User: How can a minibinder grip a site on bacterial Endonuclease V that mixes greasy side chains, exposed backbone and charges, mostly on loops?

Target: MSENRAFPLPQTIAEAIDLQIRLRERVREEPLDTDCLRLVAGTDVSFERFGSEAWAGIVVLRMEDMQVVDEVAVRTVVRFPYVPGLLSFRESPPLLEAWEQLRTKPDVVLCDAHGRAHPRRFGMACHFGLLVDTPTIGCAKSLLCGEVETMSPMGDWLPIHDGNELIGAALCTQPHARPVYVSIGHRVDLPSAIEVVRRCVRKHRIPEPLRLAHELVTRARKAPL

Starting binder: MRVEVLENELEPEEAEAIARLVKEFFSRVDRRASRKEPILVAEELFEEIQKASPLAIKGIDFDDDGNLVQEFRRPGSPERLVLRLRLEFR

The two are predicted to dock like this:
């Protein structure tokens, strides 16, 4: 019998929500010096159709050339139900397990998830960033909450607001493609988050750290036991 | 308000009970609640269904067409059982 004890899981939806509300007060919004970043990571979590198995992957790349310098994939058990506002409770334990196996720790992490673009301003990028005390950025494929301000372009991105609150950016990474949805996690501000994502884009809509993390998890999921 | 079963991997009685609960839940929702974010609605509905069902609810979401998608497990089984409901308001 093994249990993930790095972060105890709440027993109910109400407890999970209360925990998010308490933990969000520990999230730090601050400029990140993007000129000093040497290593960037991408993360992905995938789930088995039958059973509670999950595969989590982390890929660490050099910012300069997007070359892979470390990668970890783990296969583990998910113990929290799928509820869209509470995904961090499913995904953070597998990702933390993978993080602990990295030999090369990154300076910043891109998460295939939201940060502050979340009903309680505490998405998976915020949660994971607190757990590992590392700058994190949410870079999701679709909008979770709020509305994109299509009439207020800021160059290559559009603001995402929830009411009067700026919670993220819909960033154009490729011509004529759907945007990626950037939001701050931990120890980053929105201008820095957008710049890091820009520097990680190559030929695809999805930034290289996230694209390669997805490929790693896909290979791990298909591998023989 | 009507609820239509689009996909059901539960027993018919189980699906019917959950569909009735969902219909009752949304009948209680006043017009102001229709402006709630779908995520907050999903969280409340998860708790309501879990209180009323002996099945372990393992997930809830809205699909791209606005249908309610739910996933269940029977005790001791790894099998994922899907229930998809179309929600018609009015």
């Amino acid at each position: 019998m093994s249990e993930n004890r790095a972060f105890p899981l709440p027993q109910t939806i109400a407890e999970a929500i209360d925990l998010q509300i308490r933990l969000r007060e520990r999230v730090r919004e601050e400029p990140l010096d993007t000129d000093c970043l040497r290593l960037v990571a991408g993360t992905d979590v995938s789930f088995e159709r039958f059973g509670s198995e999950a595969w989590a992957g982390i890929v660490v790349l050099r910012m300069e050339d997007m070359q892979v310098v470390d990668e970890v994939a783990v296969r583990t058990v998910v113990r929290f139900p799928y509820v869209p506002g509470l995904l961090s409770f499913r995904e953070s334990p597998p990702l933390l397990e993978a993080w602990e196996q990295l030999r090369t720790k990154p300076d910043v992490v891109l998460c295939d998830a939201h940060g502050r673009a979340h009903p309680r301003r505490f998405g998976m990028a915020c949660h994971f960033g607190l757990l590992v005390d590392t700058p994190t950025i949410g870079c999701a494929k679709s909008l979770l909450c709020g509305e994109v301000e299509t009439m207020s372009p800021m160059g290559d991105w559009l603001p995402i607001h929830d009411g009067n609150e700026l919670i993220g950016a819909a960033l154009c990474t490729q011509p004529h493609a759907r945007p990626v949805y950037v939001s701050i996690g931990h120890r980053v501000d929105l201008p820095s988050a957008i710049e890091v994502v820009r520097r990680c884009v190559r030929k695809h809509r999805i930034p290289e750290p996230l694209r390669l993390a997805h490929e790693l998890v896909t290979r791990a999921r298909k591998a023989p036991l | 308000m009507r609820v239509e079963v689009l996909e059901n991997e539960l027993e018919p009685e189980e699906a019917e009970a959950i569909a009735r609960l969902v219909k009752e839940f949304f009948s209680r929702v006043d017009r102001r609640a229709s402006r709630k974010e779908p995520i907050l609605v999903a969280e409340e509905l998860f708790e309501e269904i879990q209180k009323a069902s002996p099945l372990a609810i393992k997930g809830i979401d809205f699909d791209d067409d606005g249908n309610l998608v739910q996933e269940f497990r029977r005790p001791g089984s790894p099998e994922r059982l899907v229930l998809r409901l179309r929600l018609e308001f009015r």

Expert: It must cover the nonpolar surface while finding partners for the polar groups it takes out of water. The structures and binding effects here are model predictions, so experiments might show something different.

User: Compare each design with the template, meaning the best binder so far. Is methionine in place of Gln70 deleterious to binding?

Expert: No, it is predicted to be advantageous. On the binder's third strand, Gln70 has no steady target contact, while methionine grazes the target's Phe50. A nonpolar side chain may suit that ring better, though the contact is marginal. Met70 enters the template.

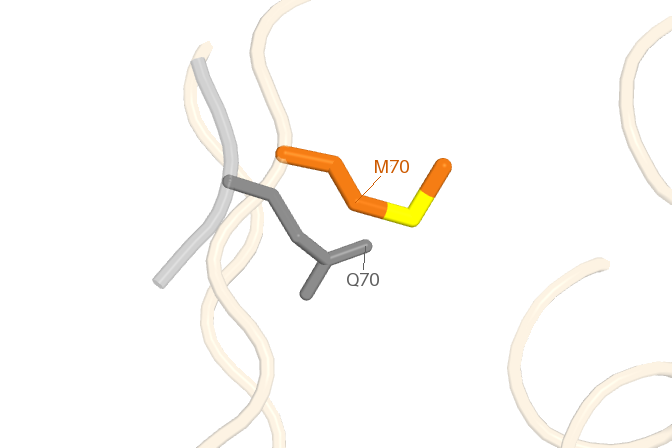
Methionine in place of Gln70, with the old side chain gray, the new one orange, and no target residue, otherwise blue, near enough to draw. Here and below, any dashes link polar atoms that lie close in one sampled model; only those that persist from model to model count as bonds in the text.

User: How would you classify tryptophan in place of Glu47 with glutamine in place of Phe62?

Expert: Strongly affinity-reducing, by prediction. On the binder's second helix, Trp47 rests against the target's Thr12 and Ile13, which Glu47 only brushes. On the second strand, Gln62 gains a faint contact with target Arg49, but Ile60 loses target Val83. Either swap could be responsible.

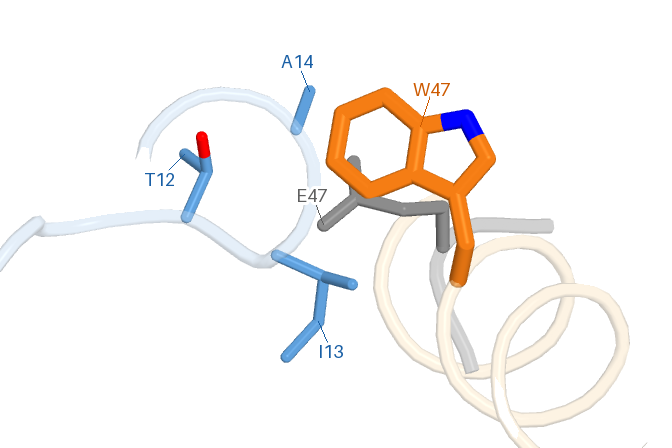
Tryptophan in place of Glu47, beside target Thr12, Ile13 and Ala14.

User: Does the design with lysine in place of Arg35 and glutamine in place of Lys58 lose affinity?

Expert: No, it gains predicted affinity, and both swaps are kept. The contacts don't explain why: binder loop position 35 has no steady partner either way, and strand position 58 keeps its backbone hydrogen bond to target Tyr82.

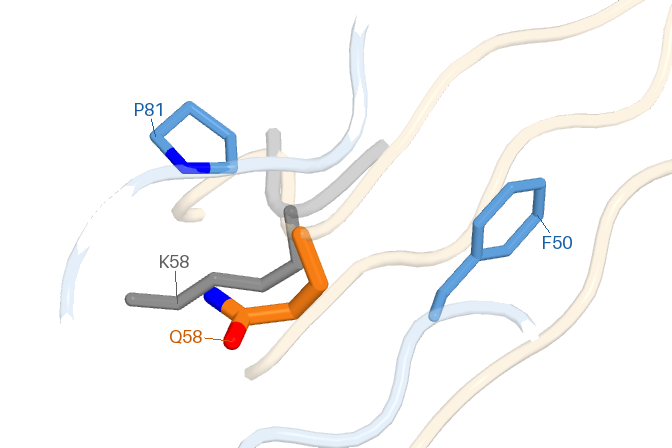
Glutamine in place of Lys58, with target Phe50 and Pro81.

User: Is asparagine in place of Gly59 bad news for binding?

Expert: Yes, the prediction is very bad news. Gly59, on the binder's second strand, lightly touches target Phe50, Pro81 and Tyr82, and with asparagine the binder cannot be placed reliably. There may be no room for a side chain.

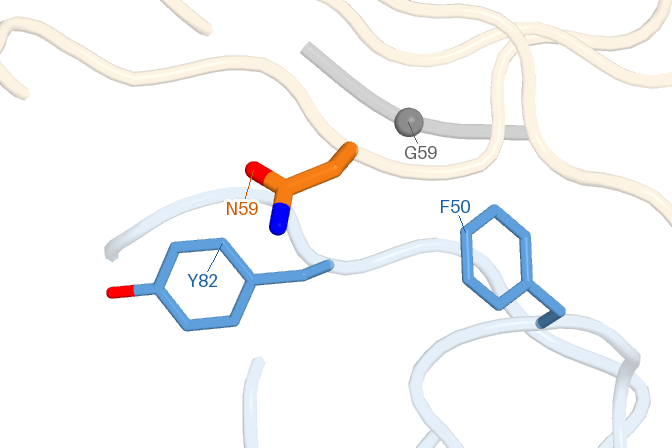
Asparagine in place of Gly59, near target Phe50 and Tyr82.

User: What happens with glutamine in place of both Glu43 and Glu71?

Expert: Binding is expected to deteriorate sharply. In the template, helical Glu43 lies against target Ile17 and Val83 and forms a salt bridge with Arg120, while Glu71, on the third strand, meets target Phe50. This design has no dependable pose, and the two effects cannot be separated here.

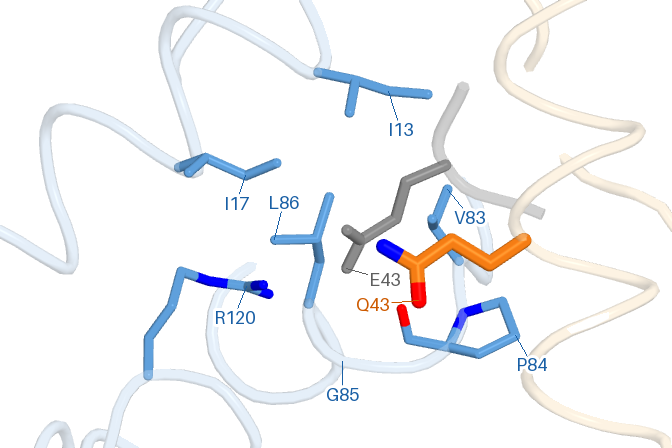
Glutamine in place of Glu43, among target Ile17, Val83 and Arg120.

User: What's the verdict on aspartate in place of Glu9 with glutamine in place of Glu43?

Expert: Unfavourable, with much weaker predicted binding. Binder loop position 9 makes no steady contact before or after. Gln43 touches target Ile13, Val83 and Leu86 and hydrogen-bonds to Arg120 and the Pro84 backbone, which may be poor compensation for the salt bridge.

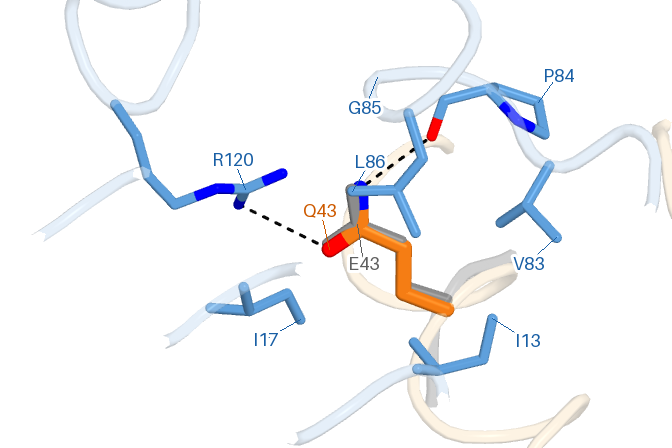
Glutamine in place of Glu43, with target Pro84, Leu86 and Arg120.

User: Is glutamine in place of Glu71 deleterious on its own?

Expert: Yes, it is predicted to be deleterious. Both side chains lie against target Phe50, so the local contact offers no explanation. Elsewhere, binder Glu47 loses a hydrogen bond to the backbone of target Ala14.

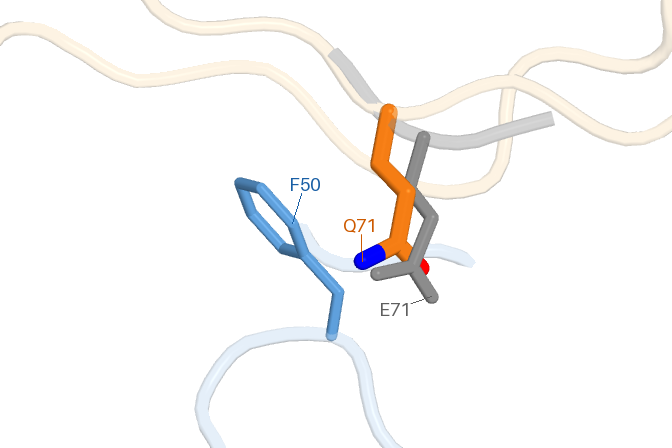
Glutamine in place of Glu71, beside target Phe50.

User: Classify isoleucine in place of Leu10 with glutamine in place of Glu43.

Expert: Strongly affinity-reducing in the model. Leu10 sits in a binder loop without a steady target partner, whereas Glu43 pairs with target Arg120. No trustworthy pose emerges; the lost charge is a suspect, but the loop swap could contribute.

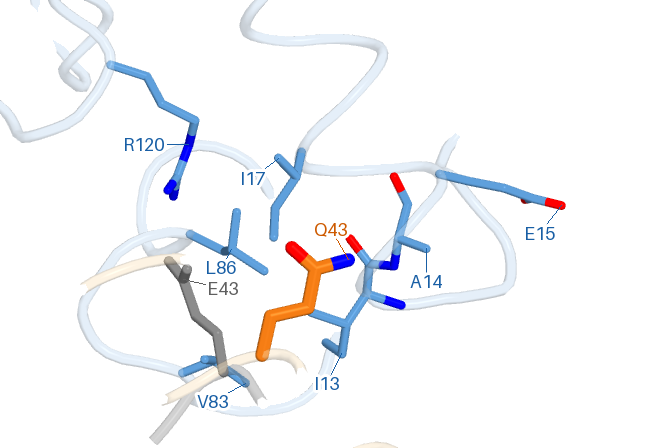
Glutamine in place of Glu43, laid onto the template's pose near target Ile17, Val83 and Arg120.

User: Does the design with alanine in place of Gln58 and methionine in place of Asp61 lose affinity?

Expert: Yes, much predicted affinity is lost. Ala58 keeps the backbone bond to target Tyr82. On the same binder strand, Asp61 fits against target Phe50 and Tyr82, but methionine only skims Tyr82. Binder Glu43, Glu47 and Val69 also lose their packing against target Val83, Ile13 and Phe50, respectively, suggesting wider loosening.

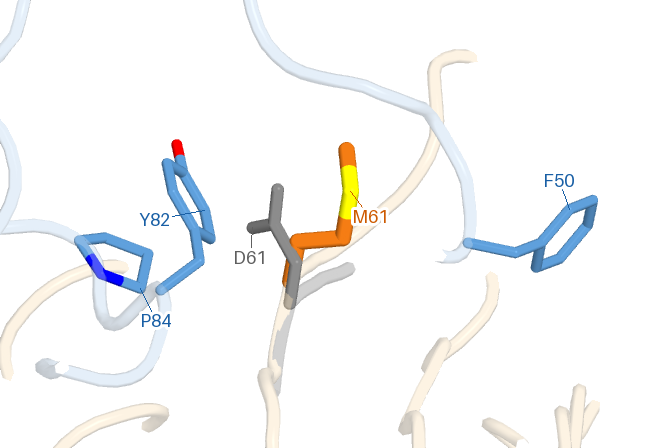
Methionine in place of Asp61, with target Phe50, Tyr82 and Pro84.

User: What happens when the only swap is glutamine in place of Glu43?

Expert: Modelled binding deteriorates greatly. Glutamine keeps contact with target Val83 and hydrogen-bonds to Arg120 and the Pro84 backbone, but the salt bridge and Ile17 contact disappear, and the binder shifts. Since the two side chains are similar in size, the negative charge is probably what matters.

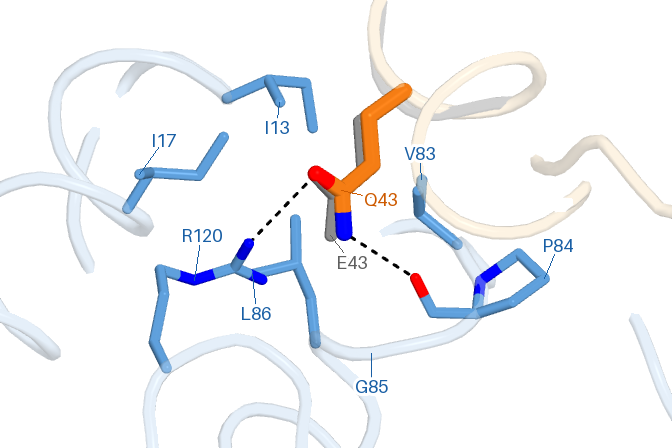
Glutamine in place of Glu43, near target Val83, Pro84 and Arg120.

User: What's the verdict on glutamate in place of Ala42 with arginine in place of Glu47?

Expert: Very unfavourable for predicted binding. On the template's second helix, Ala42 sits against target Pro84, while Glu47 touches target Ile13 and hydrogen-bonds to the backbone of Ile13 and Ala14. The new design has no reliable placement. Crowding at 42 or charge reversal at 47 could be the cause.

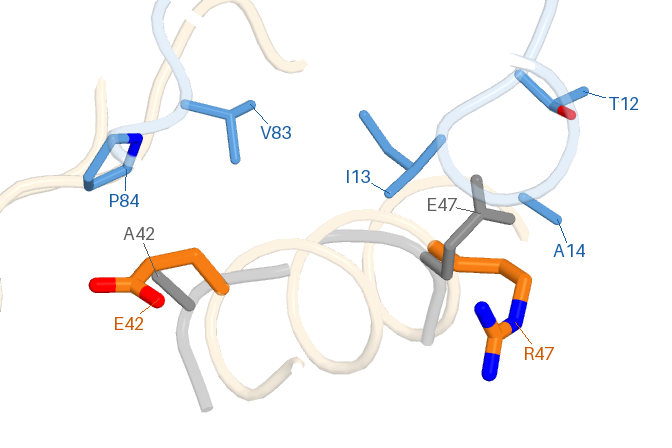
Glutamate in place of Ala42 and arginine in place of Glu47, laid onto the template's pose near target Ile13, Ala14 and Pro84.

User: Is leucine in place of Glu43 with serine in place of Arg80 deleterious?

Expert: Yes, severely so in the prediction. Binder Glu43 forms a salt bridge with target Arg120, and Arg80, in a binder loop, forms one with target Glu48. Neutral replacements cannot supply these pairings, which may be why no convincing pose appears.

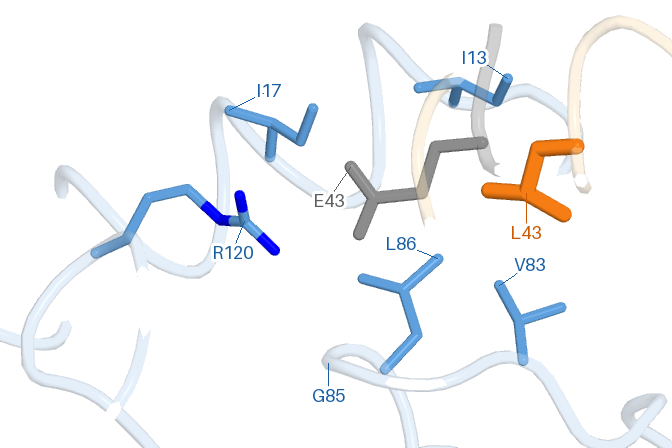
Leucine in place of Glu43, among target Ile17, Val83 and Arg120.

User: Classify alanine in place of Leu40 with methionine in place of Glu47.

Expert: Affinity-reducing, as computed. Shortening Leu40, on the binder's second helix, removes light contact with target Pro119 and Arg120. Met47 leans on target Ile13 and Ala14 but lacks glutamate's hydrogen bonds to their backbone. A new contact between binder Asp61 and target Arg49 apparently fails to compensate.

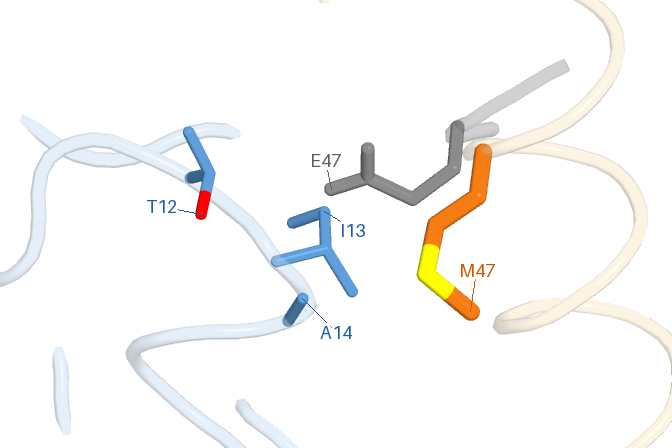
Methionine in place of Glu47, beside target Thr12, Ile13 and Ala14.

User: Does the design with methionine in place of both Glu43 and Phe46 lose affinity?

Expert: Yes, predicted affinity falls steeply. The binder helix gives up both the charge facing target Arg120 and the ring nestled against target Ile13, Pro81 and Val83. The pose is uncertain, and the ring's share of the loss is unknown.

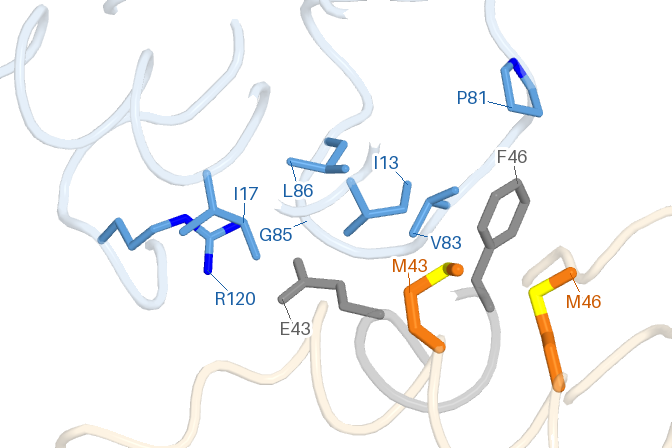
Methionine in place of Glu43 and Phe46, with target Ile13, Pro81, Val83 and Arg120.

User: Is proline in place of Ala33 with isoleucine in place of Val69 bad news?

Expert: No, it's good news for predicted binding, and both swaps join the template. Binder loop position 33 has no steady target contact either way, while third-strand position 69 stays against target Phe50. Isoleucine may cover that ring better, or proline may stiffen the loop; neither is tested alone.

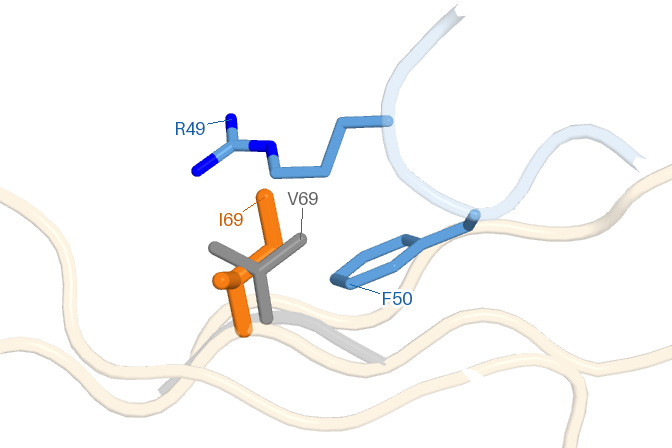
Isoleucine in place of Val69, beside target Arg49 and Phe50.

User: What happens with tyrosine in place of Glu43 and leucine in place of Glu47?

Expert: Binding is expected to deteriorate badly. In this template, Glu43 contacts target Ile13 and Ile17 and pairs with Arg120, while Glu47 hydrogen-bonds to the target's Ile13 backbone. The design finds no credible pose, perhaps through losing those polar links or adding tyrosine's bulk.

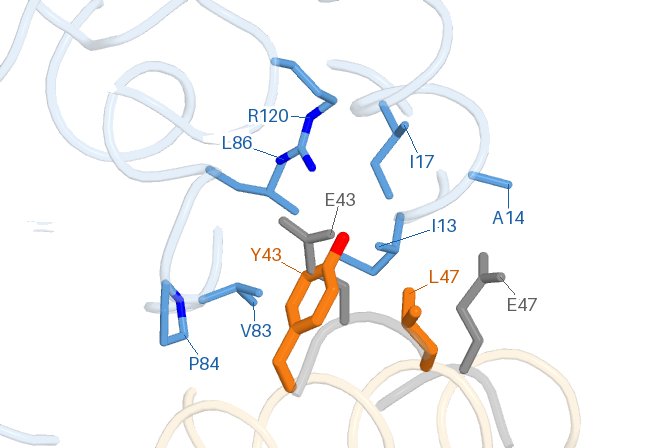
Tyrosine in place of Glu43 and leucine in place of Glu47, near target Ile13, Ile17 and Arg120.

User: What's the verdict on glutamine in place of both Glu43 and Glu71 in this template?

Expert: Unfavourable, with far weaker computed binding. Binder Gln43 still touches target Ile13 and Ile17 and gains a hydrogen bond to the Pro84 backbone, but the Arg120 salt bridge is gone. Binder Gln71 also loses steady contact with target Phe50.

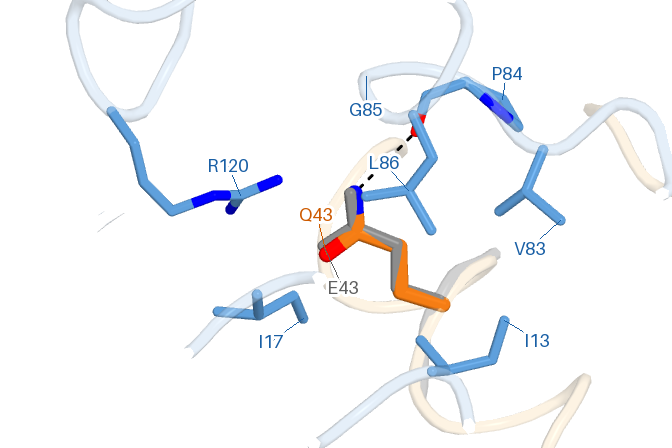
Glutamine in place of Glu43, with target Ile13, Ile17, Pro84 and Arg120.

User: Which design is best overall, and what does this target want?

Expert: The best has proline in place of Ala33, lysine in place of Arg35, glutamine in place of Lys58, isoleucine in place of Val69 and methionine in place of Gln70. It is predicted to bind far better than the start, with a confidently modelled interface.

Final binder: MRVEVLENELEPEEAEAIARLVKEFFSRVDRRPSKKEPILVAEELFEEIQKASPLAIQGIDFDDDGNLIMEFRRPGSPERLVLRLRLEFR

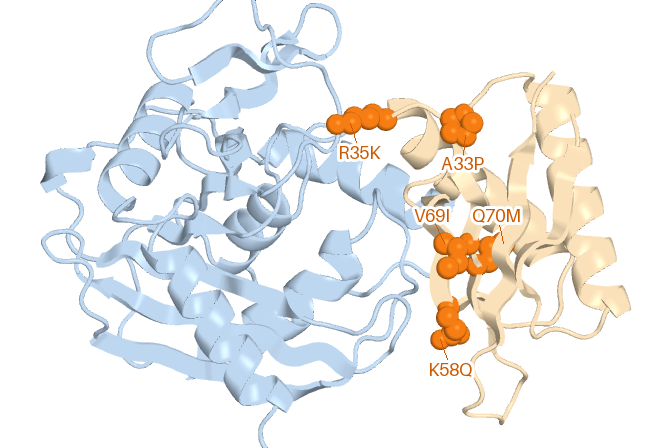
The final complex, with the target pale blue, the binder pale orange and side chains that differ from the start as orange spheres.

On the binder's second helix, the predictions most clearly favour a negatively charged Glu43 facing target Arg120. Nonpolar Ile39, Ala42 and Phe46 cover the target's greasy patch around Val83 and Pro84, and Glu47 bonds to the target's Ile13 backbone, though none of these four is tested alone.

On the strands, the favoured design pairs the backbone of binder residues 58 and 60 with target Tyr82, keeping tiny Gly59 between them. Binder Asp61, Ile69 and Glu71 surround target Phe50, methionine is preferred to glutamine at 70, and the binder's positive loop residue Arg80 pairs with target Glu48.

The predictions argue against neutralising Glu43 or Glu71 and against enlarging Gly59. Less directly, they discourage trading the binder's hydrogen bonds and salt bridges for hydrophobic bulk.